A nanobody against a clostridial Lrp/AsnC family transcriptional regulator

Target sequence: MASRAYLLIKVSDTLDKDAFIEAVSELEKKFEVDFVDPVVGKYDLVVMIETSGSIDELARSIENLSWITKVEVLKFVALQDKRCLSLYDIESLLGGA

Starting nanobody sequence: QVQLVESGGGLVQAGGSLRLSCAASGRTKRILWMAWFRQAPGKEREFVAAVNYGGSTEYADSVKGRFTISRDNAKNTVFLQMNSLKPEDTAVYYCAARLTSWSEVEEPFFAYWGQGTQVTVSS

In silico complex, binder last:
């Protein structure tokens, strides 16, 4: 069963416009990448990934790209056969403090 | 990981019509924009038309009123209805697609490309 996550990505501020467009295109082409959305704010890109492998390993491989400075991972909540998740369970899945 | 396959090209007389199709396969859950570009012999590839998932369209000035782009989201297929064809429309027509929410429709903003289909308009 494939796992899904959002990646919140900051890019190097040394990328010019053309390099940024090309970098986004290359990220979009990765097998596990469902979409890439350039955004304005604390992060530069929002990426959806889907993989049967490790989300964390994939996120680390993406973070190692020379034009990426930070990746934050937001994993999807797994609400399989449990319809009444407690607040504690939800906080655990979201990486609560 | 989107594969694009064009069809519907061919030879047609000036004033005639042709309908191009492009079917997307692979990871097609969110193809935000699909587009047609064309490249005539000895010229740079140029934008023709684009349509987003919501149905908004963009056209090059040279084809407005003659060409209509549309898409079937359920089949991940884009169409180009080309009417009132002229010899200057002769080109290889390329299907393009992207998953990214760029606002621009120029060539560098499209990540996926088909192999092209030849359209030849004879006088």
């Amino acid at each position: 069963m494939a796992s899904r996550a959002y990646l919140l990505i900051k890019v190097s501020d040394t990328l010019d416009k053309d390099a940024f467009i090309e970098a986004v295109s290359e990220l979009e082409k990765k097998f596990e990448v469902d979409f890439v959305d350039p955004v304005v704010g604390k992060y530069d890109l929002v990426v959806m990934i889907e993989t049967s492998g490790s989300i964390d390993e994939l996120a680390r491989s993406i973070e190692n790209l020379s034009w990426i400075t930070k990746v934050e991972v937001l994993k999807f909540v797994a609400l399989q056969d449990k319809r009444c998740l407690s607040l504690y369970d939800i906080e655990s899945l979201l990486g609560g403090a | 990981q989107v594969q694009l396959v064009e069809s519907g090209g061919g030879l047609v007389q000036a004033g005639g019509s042709l309908r191009l199709s492009c079917a997307a396969s692979g990871r097609t859950k969110r193809i935000l924009w699909m587009a047609w570009f064309r490249q005539a012999p000895g010229k740079e590839r140029e934008f023709v038309a684009a349509v987003n998932y919501g149905g908004s369209t963009e056209y090059a000035d040279s084809v407005k009123g003659r060409f209509t782009i549309s898409r079937d989201n359920a089949k991940n297929t884009v169409f180009l209805q080309m009417n009132s064809l002229k010899p200057e429309d002769t080109a290889v027509y390329y299907c393009a697609a992207r998953l990214t929410s760029w606002s621009e429709v120029e060539e560098p903003f499209f990540a996926y490309w088909g192999q092209g289909t030849q359209v030849t308009v004879s006088s």

The site comprised a target helix bearing F20, I21, V24, S25, E28 and K29, the following loop, and an acidic strand surface including D34, F35, V36, D37, P38 and E50. The binder's CDR3 lay across helix and strand, while its CDR1 formed salt bridges with the strand carboxylates. Numbering is sequential along each chain and follows no antibody scheme.

All structures and outcomes here were computed, and none came from experiment. Each variant was made from, and compared with, the working design, meaning the best so far. All substitutions were in the binder.

1. L99D, in CDR3, was computed to be unfavorable. Leucine had packed against target E28 and F35, with its backbone hydrogen-bonded to E28. The variant had no reliable pose, plausibly because its new carboxylate was repelled by target E28 and D34.

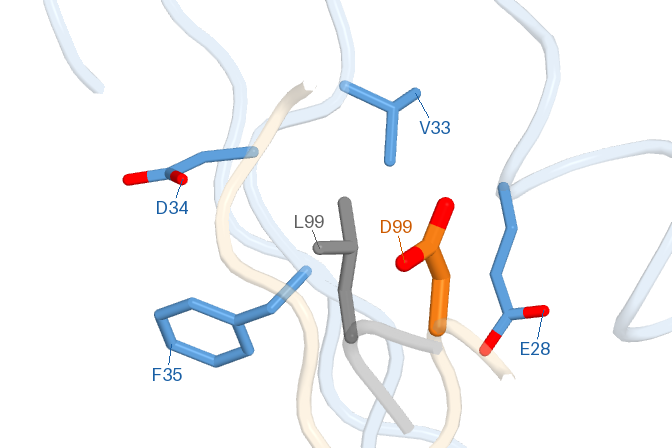
L99D beside target E28, V33, D34 and F35, with the old side chain gray, the new one orange and target residues blue. Here and below, any dashes link polar atoms that lie close in one sampled model; some don't hold up in repeat predictions, and the text doesn't count them.

2. L99Q left predicted binding about the same. Glutamine kept the backbone hydrogen bond and packing with target E28 but lost contact with F35. The position evidently tolerated a neutral polar side chain.

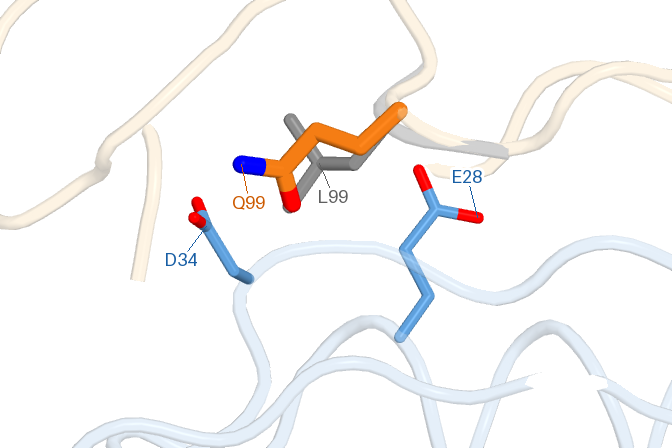
L99Q near target E28 and D34, with the old binder laid onto the new pose.

3. P108M, in CDR3, was computed to be neutral. Proline had only grazed target I21, whereas methionine packed against it. This added hydrophobic contact brought no evident benefit.

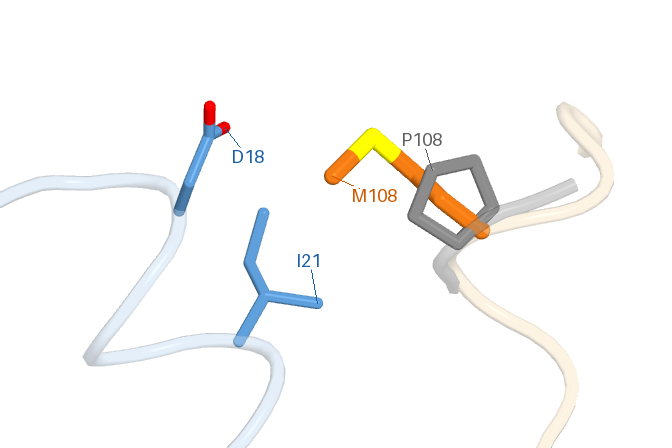
L-shaped or extended, the side chains of P108M are shown beside target D18 and I21.

4. With W102I, in CDR3, predicted binding was weaker. Tryptophan had covered a hydrophobic patch formed by target F20, I21, V24 and P38, and the variant could not be placed with confidence. Isoleucine, though also nonpolar, was probably too small to span that surface.

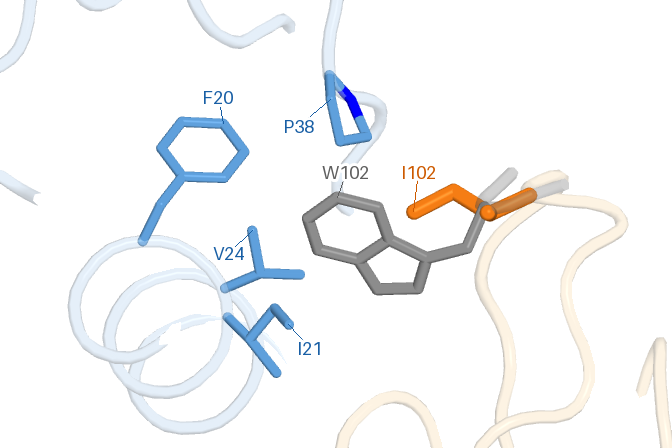
W102I with target F20, I21, V24 and P38.

5. The CDR3 pair L99D/F109Y was predicted to bind more weakly. Leucine had contacted target E28 and F35, and phenylalanine I21, but the variant's pose was uncertain. Because L99D alone had behaved likewise, the effect of the tyrosine could not be judged.

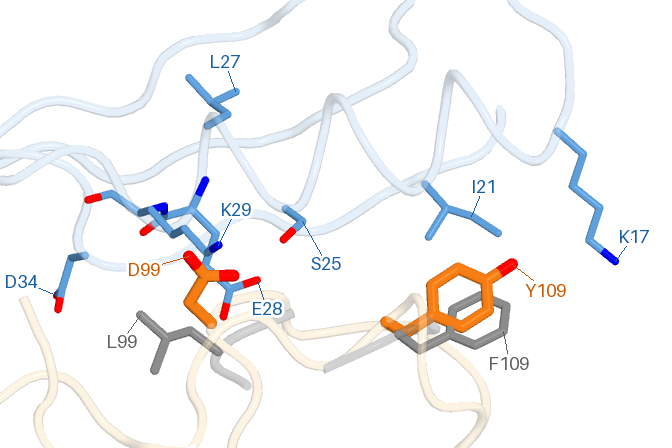
L99D/F109Y laid onto the earlier design's pose, near target I21, S25, E28, K29 and D34.

6. L99E was computed to be unfavorable. No dependable pose replaced leucine's packing on target E28 and F35. Since glutamine, of similar size, had been tolerated, negative charge was the likely cause.

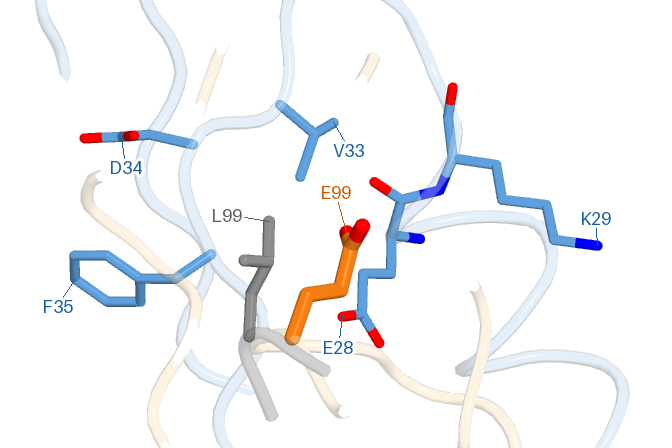
L99E laid onto the earlier design's pose, near target E28, V33, D34 and F35.

7. L99A/P108D made little difference to predicted binding. Alanine retained leucine's contacts and added a main-chain hydrogen bond with target V36, while aspartate, like proline, hardly reached target I21. Binder K29 gained a hydrogen bond to the backbone of target E28, and binder T100 lost its packing on V24. These changes may have offset one another.

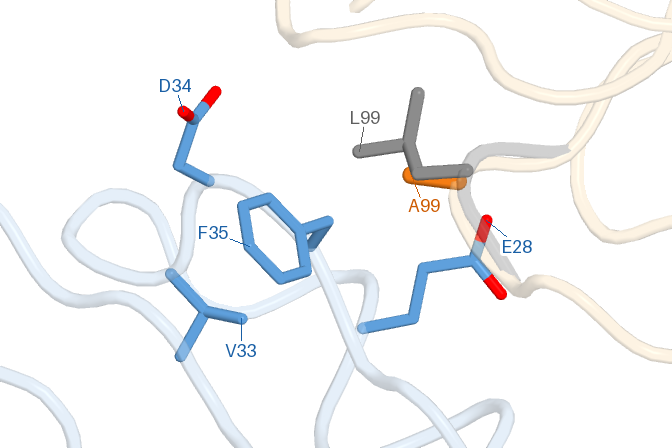
L99A with target E28, V33, D34 and F35.

8. L99S was predicted to bind more tightly and became the working design. Serine kept leucine's contacts with target E28 and F35. Binder K29 gained a hydrogen bond to the E28 backbone, and the backbone of binder T100 also bonded to E28. A small, neutral, polar side chain may have helped the loop settle around this glutamate.

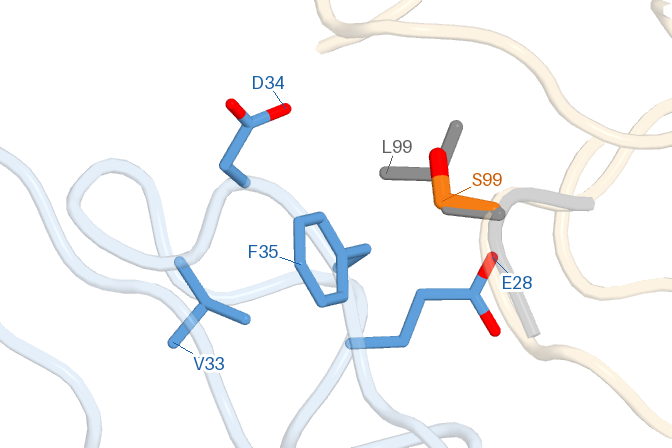
L99S with target E28, V33, D34 and F35.

9. For P108I, predicted binding was essentially unchanged. Isoleucine packed on target D18, I21 and E22, where proline had made only glancing contact with I21. However, binder T100 lost its hydrogen bonds to target E28 and its packing on V24, possibly cancelling any gain.

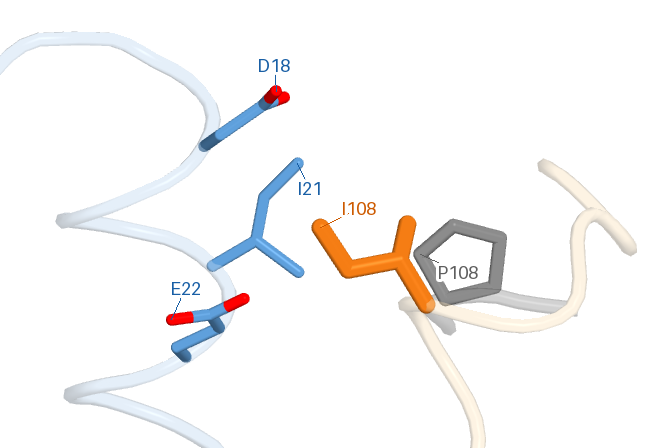
P108I with target D18, I21 and E22.

10. A111I, in CDR3, weakened predicted binding. Alanine had rested on target K29, and isoleucine reached E28 as well. Binder Y112 lost its packing on E28, and binder T100 lost its V24 contact and backbone bond to E28. The branched side chain appeared to crowd its neighbors.

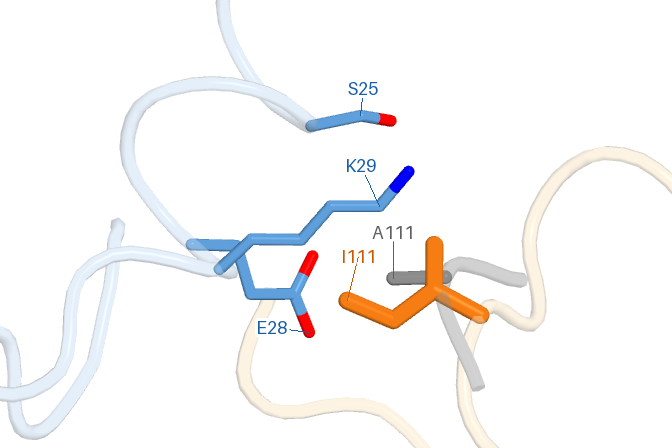
A111I with target S25, E28 and K29.

11. S99Y was computed to be unfavorable. Serine had fitted against target E28 and F35, but the tyrosine variant had no well-defined pose. The ring was probably too bulky for a space that had accepted leucine and glutamine.

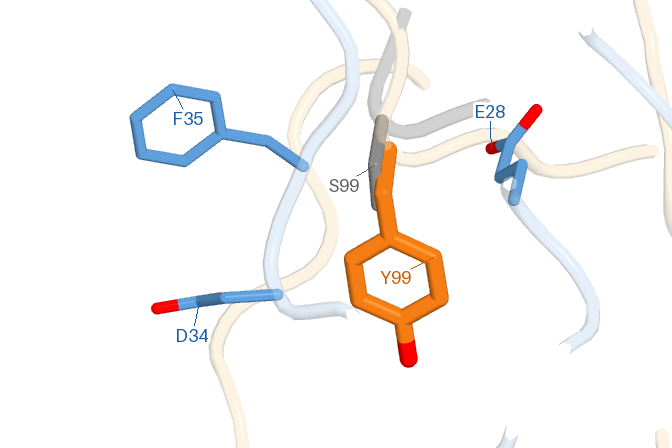
S99Y with target E28, D34 and F35.

12. Predicted binding was weaker with Y112D, in CDR3. Tyrosine had packed on target E28 and K29 and hydrogen-bonded to the E28 backbone. Aspartate gave up these contacts and placed a like charge close to E28. New contacts from binder T100 and S101 to the target strand apparently did not compensate.

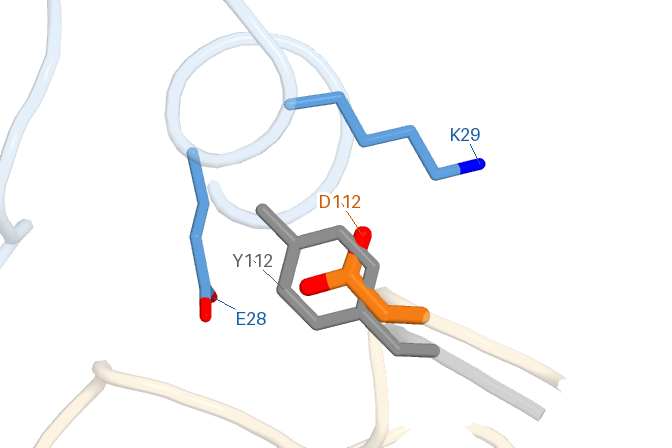
Y112D with target E28 and K29.

13. The F109W variant was predicted to bind more weakly. Phenylalanine had touched only target I21, while tryptophan extended onto F20, V24 and P38, the patch used by binder W102. Binder R27 and R30 lost hydrogen bonds with target F31 and D34, respectively, and binder T100 left V24. The larger ring may have shifted the binder at the expense of CDR1.

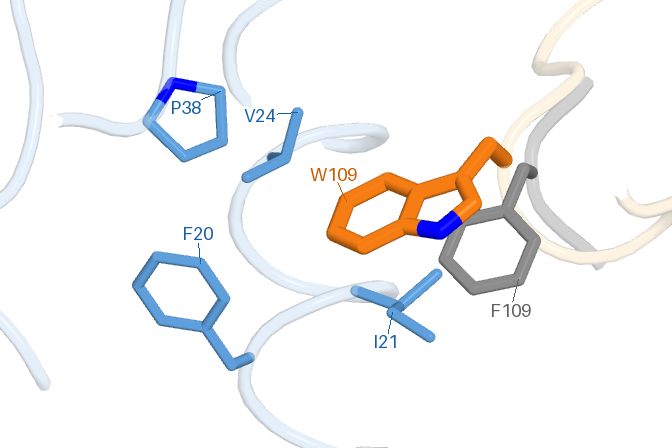
F109W with target F20, I21, V24 and P38.

14. T100D, in CDR3, was computed to be strongly unfavorable. Threonine had hydrogen-bonded to target E28 and packed on V24 and P38, and the variant yielded no trustworthy pose. Replacing a hydroxyl donor with a carboxylate probably turned attraction to E28 into repulsion.

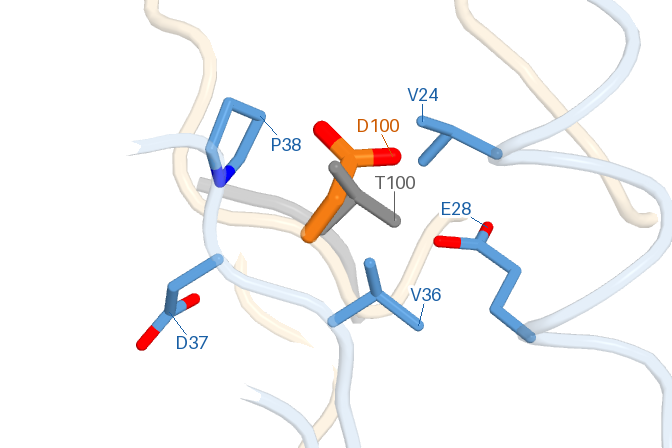
T100D with target V24, E28, V36, D37 and P38.

15. A111S strengthened predicted binding and was carried forward. Serine kept alanine's packing on target K29 and added hydrogen bonds to S25 and E28, although binder T100 lost its backbone bond to E28. The hydroxyl seemed to supply a polar partner without the bulk of isoleucine.

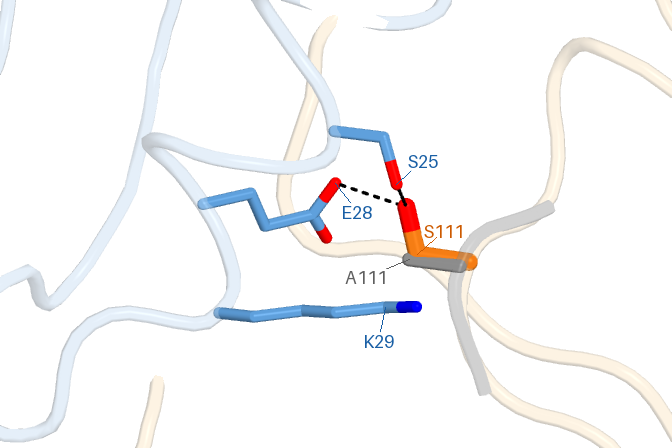
A111S with target S25, E28 and K29.

16. With R30Y, in CDR1, predicted binding was much weaker. Tyrosine packed on target D34 and F35 and hydrogen-bonded to R4, but arginine's salt bridge to D37 and backbone bond to D34 were gone. Binder K29 also lost its bonds to the backbone of target E28, K30 and V33. The positive charge had probably anchored CDR1 on the acidic strand.

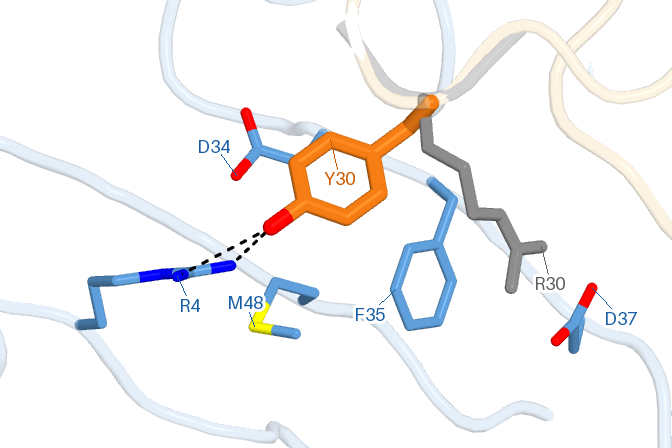
R30Y with target R4, D34, F35, D37 and M48.

17. Y53I, in CDR2, was computed to be favorable and joined the working design. Neither residue made a persistent contact with the target. Binder K29 gained packing on target D34, and binder T100 recovered its backbone bond to E28. The effect was presumably indirect, and the contacts did not reveal its cause.

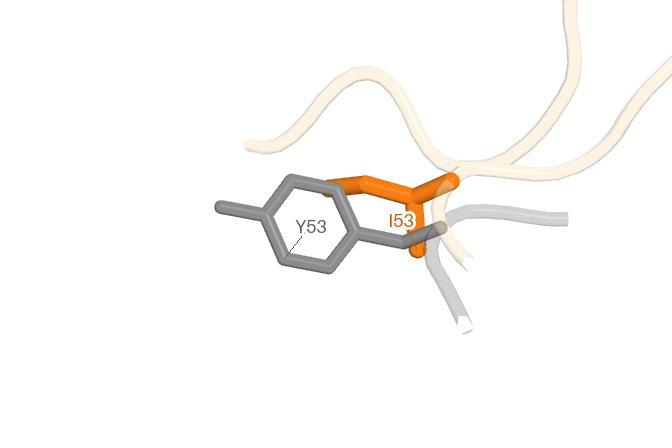
Y53I, with no target residue close enough to be drawn.

18. T100S/Y112F was predicted to bind more tightly, and both substitutions were retained. Serine kept threonine's hydrogen bonds to target E28 but not its packing on V24 and P38. Phenylalanine kept tyrosine's packing on target E28 and K29 but not its hydrogen bond. Binder S99 gained a further hydrogen bond to E28, which may have contributed. Neither substitution was tried alone, so the credit could not be divided.

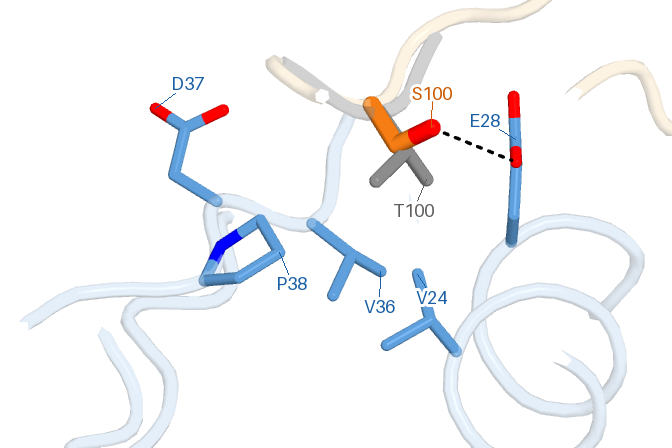
T100S with target V24, E28, V36, D37 and P38.

19. R98Q, in CDR3, was computed to be unfavorable. Both residues only brushed target E28, and binder S100 and S101 gained hydrogen bonds to the target strand, so the contacts did not explain the result. Loss of positive charge near an acidic surface was one possibility.

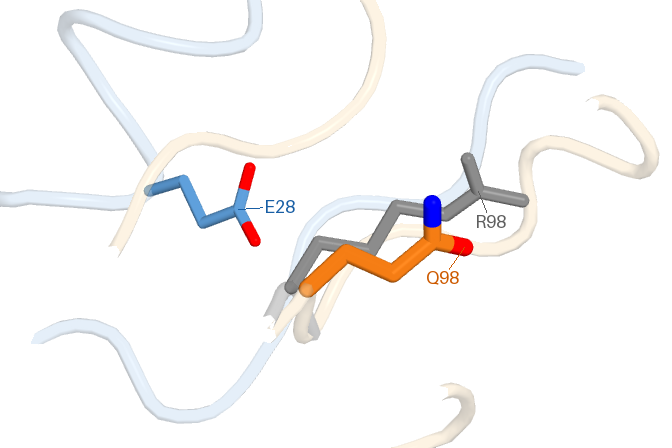
R98Q with target E28.

The best design carried Y53I/L99S/T100S/A111S/Y112F. It had a confidently modelled interface and was predicted to bind far more tightly than the starting nanobody.

Final sequence: QVQLVESGGGLVQAGGSLRLSCAASGRTKRILWMAWFRQAPGKEREFVAAVNIGGSTEYADSVKGRFTISRDNAKNTVFLQMNSLKPEDTAVYYCAARSSSWSEVEEPFFSFWGQGTQVTVSS

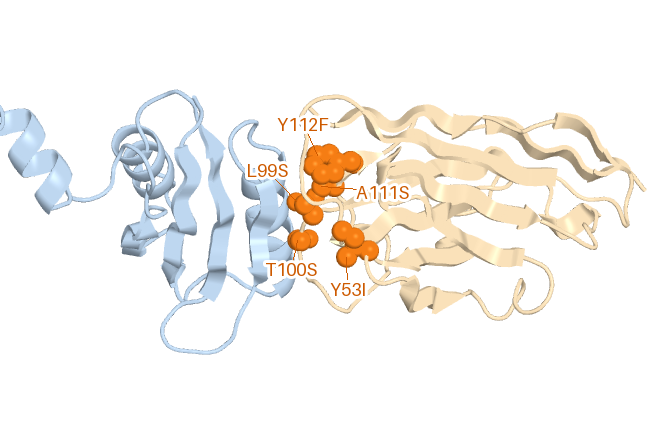
The final complex, with the target pale blue, the binder pale orange and side chains that differ from the start as orange spheres.

The predictions favored small, neutral hydrogen-bond donors around target E28, supplied by serines at binder positions 99, 100 and 111, with an aromatic ring at 112 lying over target E28 and K29. They also favored tryptophan at binder 102 on the patch of target F20, I21, V24 and P38, phenylalanine at 109 beside it, and arginine at 30 paired with target D37. Arginine at binder 98 and isoleucine at 53 were preferred for less clear reasons, while position 108 was tolerant. The substitutions to avoid, by these predictions, were carboxylates at binder 99, 100 or 112, a smaller side chain at 102, removal of the charge at 30, and added bulk such as tyrosine at 99, tryptophan at 109 or isoleucine at 111.